Designing a minibinder against a cupin type-2 domain-containing protein

The target is a cupin type-2 domain-containing protein, possibly a single domain of it.

Target sequence: MSKISLQAVKEFQTERFTKRILFQQNGGVTFALHFLPGQQLPVHKHPGSDVLVLIIDGEGTIILDGVEQKVQQEDVICCSGEDTFAFHNTGNREARLFVVLNKVPDESYARDI

Starting minibinder: HYSRAYVREIRRAAREALRLLEREIEELEALVGPNNYGVVVLEDFLRWLRAMFRGAGGNARTYEKVYEDAEWARERVRQLREALQ

A model of the two together, with the target as the first chain:
Amino acid sequence: MSKISLQAVKEFQTERFTKRILFQQNGGVTFALHFLPGQQLPVHKHPGSDVLVLIIDGEGTIILDGVEQKVQQEDVICCSGEDTFAFHNTGNREARLFVVLNKVPDESYARDI
Amino acid sequence: HYSRAYVREIRRAAREALRLLEREIEELEALVGPNNYGVVVLEDFLRWLRAMFRGAGGNARTYEKVYEDAEWARERVRQLREALQ
Repeated sequence: MSKISLQAVKEFQTERFTKRILFQQNGGVTFALHFLPGQQLPVHKHPGSDVLVLIIDGEGTIILDGVEQKVQQEDVICCSGEDTFAFHNTGNREARLFVVLNKVPDESYARDI
Repeated sequence: HYSRAYVREIRRAAREALRLLEREIEELEALVGPNNYGVVVLEDFLRWLRAMFRGAGGNARTYEKVYEDAEWARERVRQLREALQ
């Protein structure tokens, strides 16, 4: 059994968003994403997986299969890895996202950004 | 049901698509730098697709998916590159 504090991995950079891996086991990967105002996660997908996103704090806009939707603290988003997903921190504060991916194809995938 | 010949063909196509994607991401990175959001996310996606390819084990549907999504990513690279004009 393992525990990691989301505060302990909290890190923002001016150059780009950050990604910090929390857990990787049994085909699952969990990580935190950190966005200063104006930063974004461009469109992407995770074929073969299921995706769960929690907005830890802050706010922003997601684009899910081309459909734009505002999100805020404590919102939970569930989608297929076949869907395209993007996030923009359109707010004035830091935004943090917690992500769970299942069915990750290989243990060597997960890296910090 | 997939023939052995077809499995070999789609595996080869997937491998080539991944090779081209890697090269095209590197070319994009040289233009816009390593911290560009598009480059960062495309490199992460390439790692995902390579993991799928390594785990395919002769499964034709998995090779097909890798091929299709590598081609999708290659189109993303072209779009980002065109946006620089």

Every structure and outcome described here comes from a model's prediction, and none from an experiment.

The first design carries the binder mutation Asp69→Asn, which is predicted to improve binding. On helix 3, Asp69 forms a salt bridge with the target's Lys45 but also lies near its negatively charged Glu82. Asparagine hydrogen-bonds to Lys45 and still touches target Pro47, so the gain plausibly comes from shedding a repulsion while keeping a polar partner. This becomes the working design.

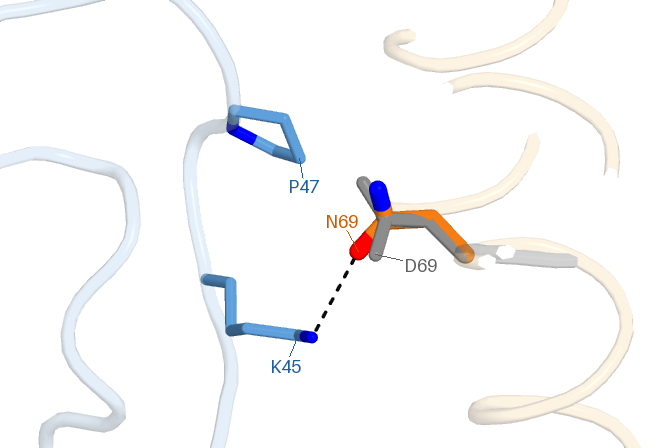
Asp69→Asn is shown with the old side chain in gray, the new one in orange, and target Lys45 and Pro47 in blue. Throughout, dashed lines are the polar contacts of just the one model drawn; the text counts only contacts that most of the models share.

Trp72→Asp, also on helix 3, is predicted to be severely damaging. The tryptophan covers target Val43, His44, Lys45 and Thr84, whereas aspartate finds no lasting partner, and the binder's Val41, Asn69 and Arg76 lose contacts too. A small charged group apparently cannot replace the broad ring, and Trp72 stays.

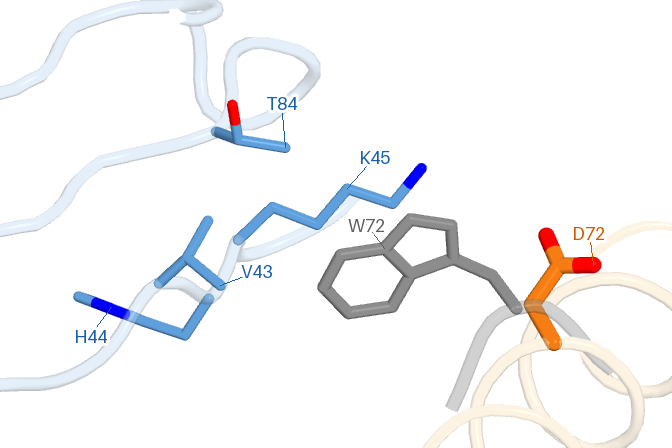
Trp72→Asp is shown beside target Val43, His44, Lys45 and Thr84.

Pro34→Ile is predicted to be tolerated, without benefit. This loop position hydrogen-bonds to target Arg16 through the backbone both before and after, which may explain why the side chain matters little. The working design keeps proline.

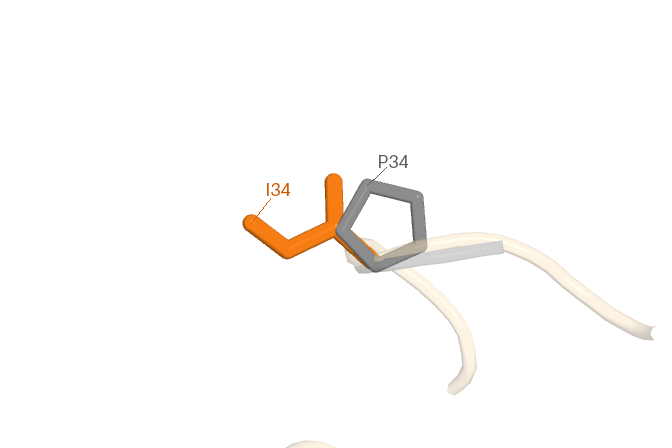
Pro34→Ile is shown with no target residue near enough to draw.

Together, Val41→Trp + Met52→Arg + Asn69→Gln are predicted to impair binding greatly. In the working design, Val41 on helix 2 nestles against target Phe17, Pro42 and His44, and Met52 meets target Pro47 and Pro105. The variant cannot be placed reliably, so its contacts are unknown. Crowding at binder position 41, a charge beside the prolines or an overlong amide at 69 could each contribute. None is kept.

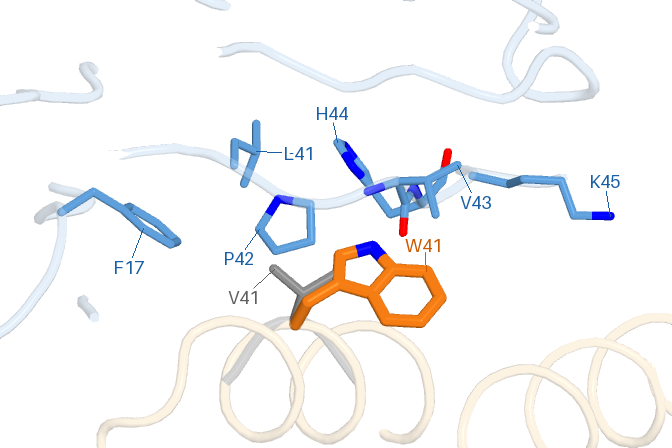
Val41→Trp is laid onto the earlier design's pose, near target Phe17, Pro42 and His44.

For Tyr37→Val + Trp48→His + Met52→Leu, all on helix 2, predicted binding is essentially unchanged. Valine keeps the tyrosine's contacts with target Arg16, Phe17 and Pro42 but misses Gln39 and Gln40. Histidine gives up target Ser49, Leu101, Val104 and Pro105, yet retains His46, Tyr109 and the hydrogen bond to the Pro47 backbone. Leucine touches the same prolines as methionine. The retained contacts, with new ones from the binder's Lys65, may be enough to offset the smaller side chains. The working design stands.

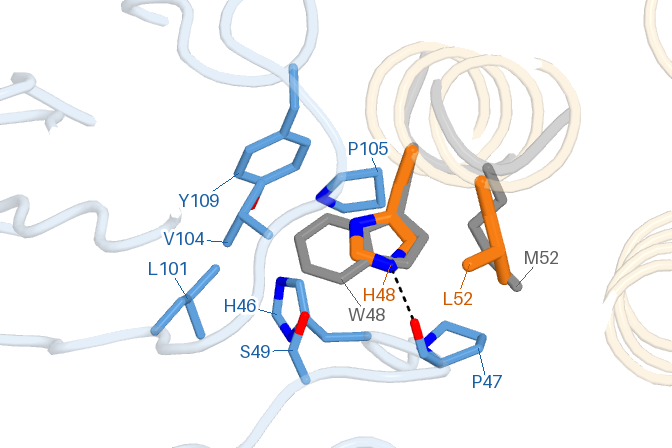
Trp48→His and Met52→Leu appear among target residues including His46, Pro47, Pro105 and Tyr109.

Asn35→Glu + Ala51→His + Asn69→Met is predicted to be highly damaging. Glu35 gains a salt bridge to target Arg16, and His51 reaches beyond target Pro105 to Asp106 and Tyr109. However, Met69 loses the hydrogen bond to target Lys45, and the binder's Arg54 loses its salt bridge to Asp106 and its hydrogen bond to target Ser108. These polar losses may outweigh the gains, though no single mutation can be blamed. The set is dropped.

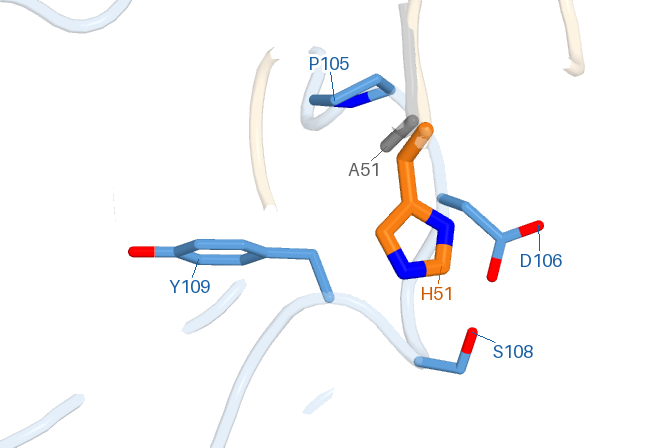
Ala51→His is shown with target Pro105, Asp106, Ser108 and Tyr109.

With Met52→Tyr + Asn69→Val + Arg76→Asn, binding is predicted to be sharply impaired. The original residues touch the target's Pro47 and Pro105, its Lys45 and Pro47, and its Val43, respectively. A valine side chain cannot hydrogen-bond to Lys45, but the model settles on no dependable complex, so the cause remains open. The design is set aside.

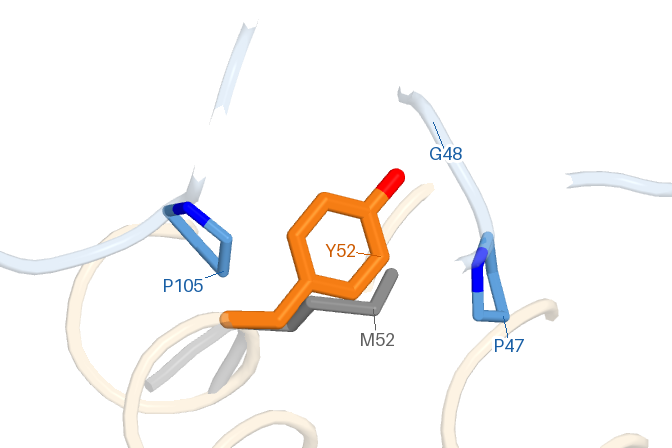
Met52→Tyr is overlaid on the earlier design's pose, beside target Pro47, Gly48 and Pro105.

The pair Asn35→His + Val41→Tyr is predicted to impair binding. Asn35 lies against target Glu15 and hydrogen-bonds to Arg16, whereas histidine only grazes that arginine. Tyrosine keeps the valine's partners and adds target Leu41, but the binder's Val40, Asp44 and Arg47 all lose contacts. The larger ring may unseat helix 2, or the weakened loop may be responsible. Neither mutation is adopted.

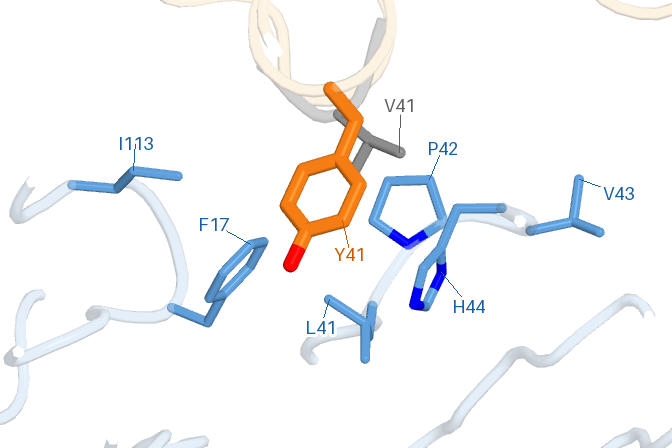
Val41→Tyr is shown among target residues including Phe17, Leu41, Pro42 and His44.

Trp48→Tyr + Gly55→Lys, on helix 2, is predicted to be advantageous. Tyrosine covers less of the target than tryptophan, but it stays against Val104, Pro105 and Tyr109 and hydrogen-bonds to the backbone of His46 as well as Pro47. Lys55 reaches target Asp106, where glycine had no partner and a positive charge should be welcome. Either change could account for the gain, which comes despite the binder's Asp44 and Arg47 losing hydrogen bonds to target Tyr109 and Ser108. Both mutations enter the working design.

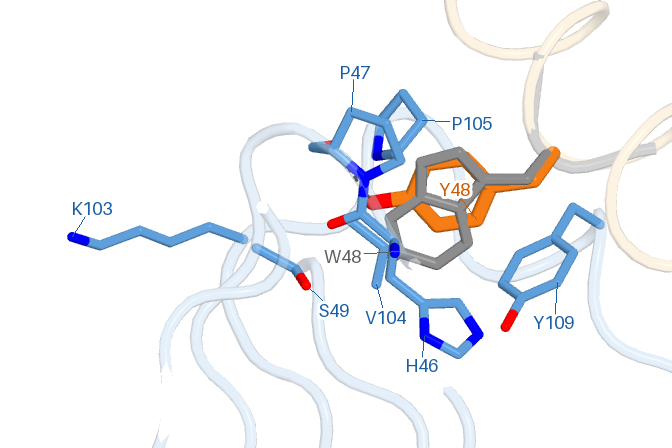
Trp48→Tyr is shown with target residues including His46, Pro47, Val104, Pro105 and Tyr109.

For Tyr37→Glu + Phe45→Met + Arg50→Glu, the prediction is improved binding. Glu37 leaves target Arg16 and Gln39, remains beside Phe17 and Pro42, and adds a hydrogen bond to the Gln40 backbone. Met45 lies along target His44 and Lys45, where phenylalanine met Lys45 and Pro47, and the binder's Leu49 now touches that proline. Binder position 50 has no stable contact in either form. The new hydrogen bond or the rearranged packing may help, but their effects cannot be separated. All three mutations are carried forward.

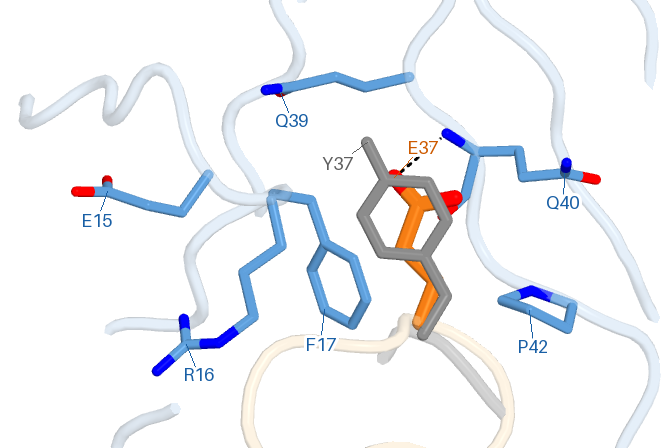
Tyr37→Glu is shown near target Glu15, Arg16, Phe17, Gln39, Gln40 and Pro42.

Glu37→Asp is predicted to be neutral. The shorter acid still touches target Phe17 and Pro42 but no longer reaches Gln40, and the binder's Asn35 loses its hold on target Glu15 and Arg16. That these losses cost so little suggests the Gln40 hydrogen bond is dispensable. Glu37 remains.

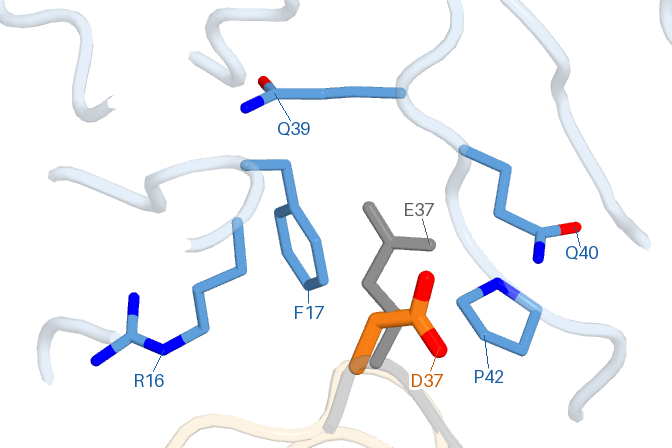
Glu37→Asp appears beside target Arg16, Phe17, Gln39, Gln40 and Pro42.

Introducing Asn69→Glu + Trp72→Glu is predicted to be very damaging. No trustworthy arrangement of the complex emerges. The pair removes the ring that covers target Val43 to Lys45 and returns a negative charge to the neighborhood of target Glu82. The earlier single mutations suggest that both changes are unfavorable, and the working design takes neither.

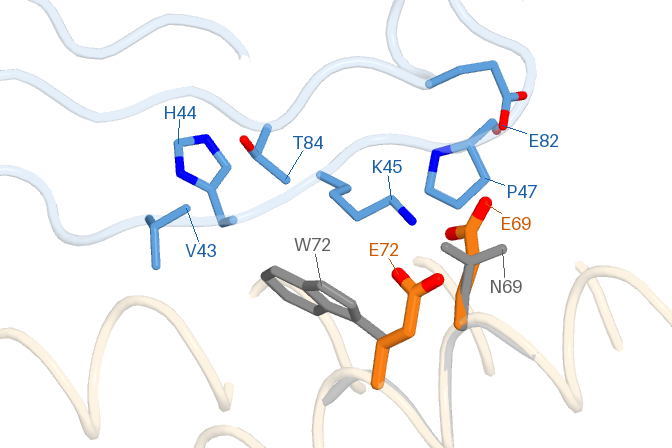
Trp72→Glu and Asn69→Glu are laid onto the earlier design's pose, with target Val43, His44, Lys45, Pro47, Glu82 and Thr84.

Glu37→Lys + Asp44→Ser + Trp72→Lys is predicted to impair binding severely. The binder's position becomes uncertain, leaving only the old contacts to reason from. Serine cannot reproduce the salt bridge from Asp44 to target Lys19, the charge at binder position 37 is reversed, and the Trp72 ring is gone again. Losing the ring might suffice, but this design does not isolate it. The mutations are discarded.

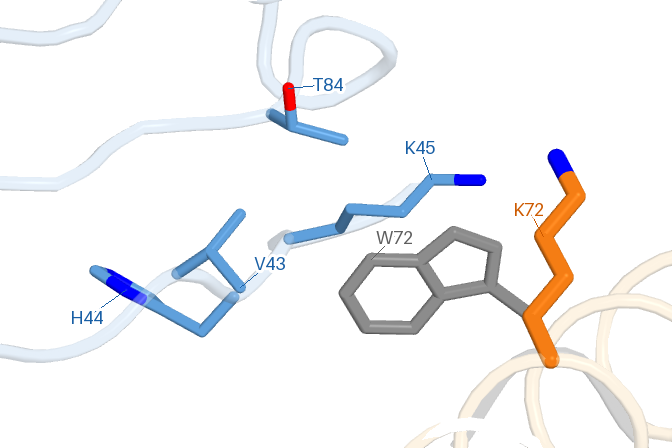
Trp72→Lys is overlaid on the earlier design's pose, beside target Val43, His44, Lys45 and Thr84.

With Glu37→Trp + Arg76→Glu, the predicted effect is strongly damaging. The working design uses these positions to touch target Phe17, Gln40 and Pro42, and target Val43, respectively, while the variant has no reliable placement. Tryptophan's bulk or the charge reversal could be at fault, although the earlier Tyr37 shows that a ring can fit there. The contacts do not decide the matter, and the pair is left out.

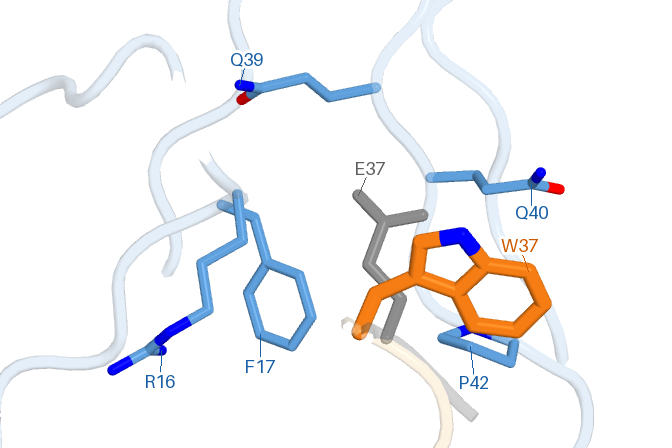
Glu37→Trp is shown with target Arg16, Phe17, Gln39, Gln40 and Pro42.

On its own, Met52→Leu is predicted to be tolerated. Leucine keeps target Pro105 and lets go of Pro47, while the binder's Lys55 and Lys65 pick up contacts with these prolines. Either medium-sized nonpolar side chain seems adequate here. The working design retains methionine.

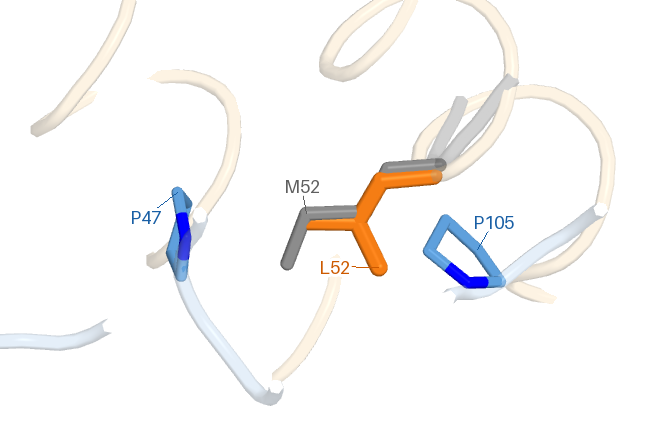
Met52→Leu is shown next to target Pro47 and Pro105.

Arg11→Lys + Asn35→Asp + Asn36→Ser leaves predicted binding about where it was. Binder positions 11, on helix 1, and 36, in the loop, have no persistent target contact before or after. Asp35 stays against target Glu15 and trades the hydrogen bond to Arg16 for a salt bridge, apparently an even exchange. The set is not carried forward.

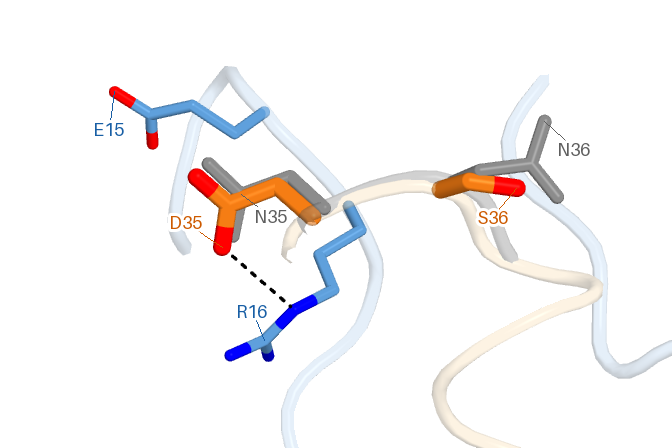
Asn35→Asp and Asn36→Ser appear with target Glu15 and Arg16.

The combination Lys55→Tyr + Arg76→Ala is predicted to be tolerated. Tyrosine touches target Asp106 as lysine did, alanine no longer reaches target Val43, and the binder's Val41 loses contact with target Phe17. Neither the charge at binder position 55 nor the long side chain at 76 therefore seems essential. The working design is unchanged.

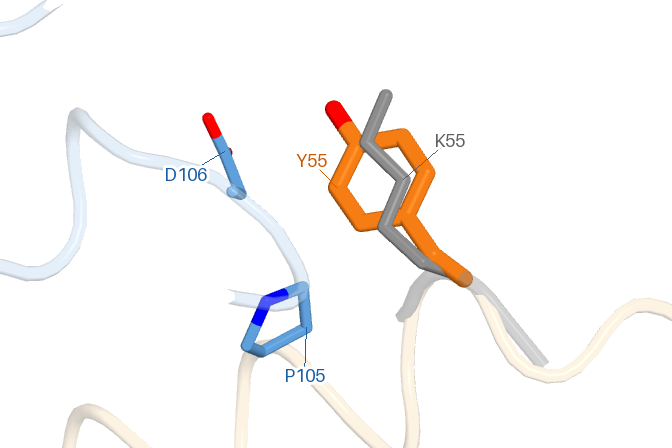
Lys55→Tyr is shown beside target Pro105 and Asp106.

The best design overall carries Tyr37→Glu + Phe45→Met + Trp48→Tyr + Arg50→Glu + Gly55→Lys + Asp69→Asn. It is predicted to bind far better than the starting minibinder, and its interface is modelled with confidence.

Final sequence: HYSRAYVREIRRAAREALRLLEREIEELEALVGPNNEGVVVLEDMLRYLEAMFRKAGGNARTYEKVYENAEWARERVRQLREALQ

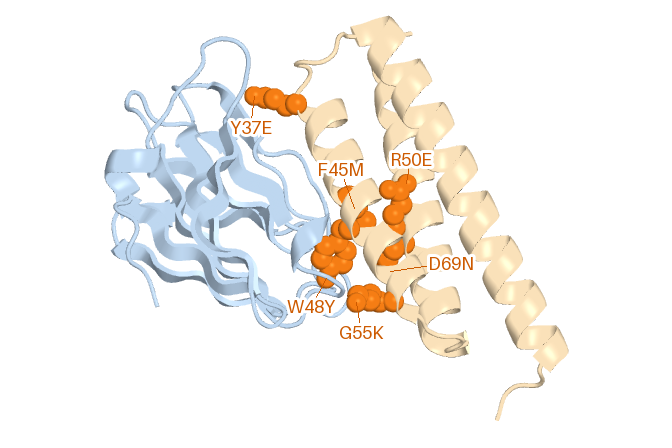
The whole final complex is shown with the target in pale blue, the binder in pale orange, and the side chains that differ from the start as orange spheres.

Against this target, the predictions favor a binder whose helices 2 and 3 cover the target's stretch from Pro42 to Pro47, with helix 2 also reaching the target's Phe17 and its segment from Val104 to Ile113. On binder helix 3, the clearest preferences are for tryptophan at 72 and for neutral asparagine at 69, which can hydrogen-bond to target Lys45 without repelling Glu82. On helix 2, the favored pattern is a compact valine at 41, methionine or leucine at 52, and a ring at 48 that can hydrogen-bond to the target backbone. The binder's Tyr48, Met45, Glu37, Glu50 and Lys55 are supported as gains only within combinations. Salt bridges from binder Asp44, Arg54 and Lys65 to target Lys19, Asp106 and Glu82 persist in the best design, though none is tested alone.

Binder positions 34, 35, 37, 55 and 76 accept some substitutions with little predicted effect. The predictions argue against an acid at 69 and against replacing Trp72 with a charged residue. More tentatively, since the evidence comes from combined mutations, they also disfavor large rings at 41, nonpolar residues at 69, and arginine or tyrosine at 52.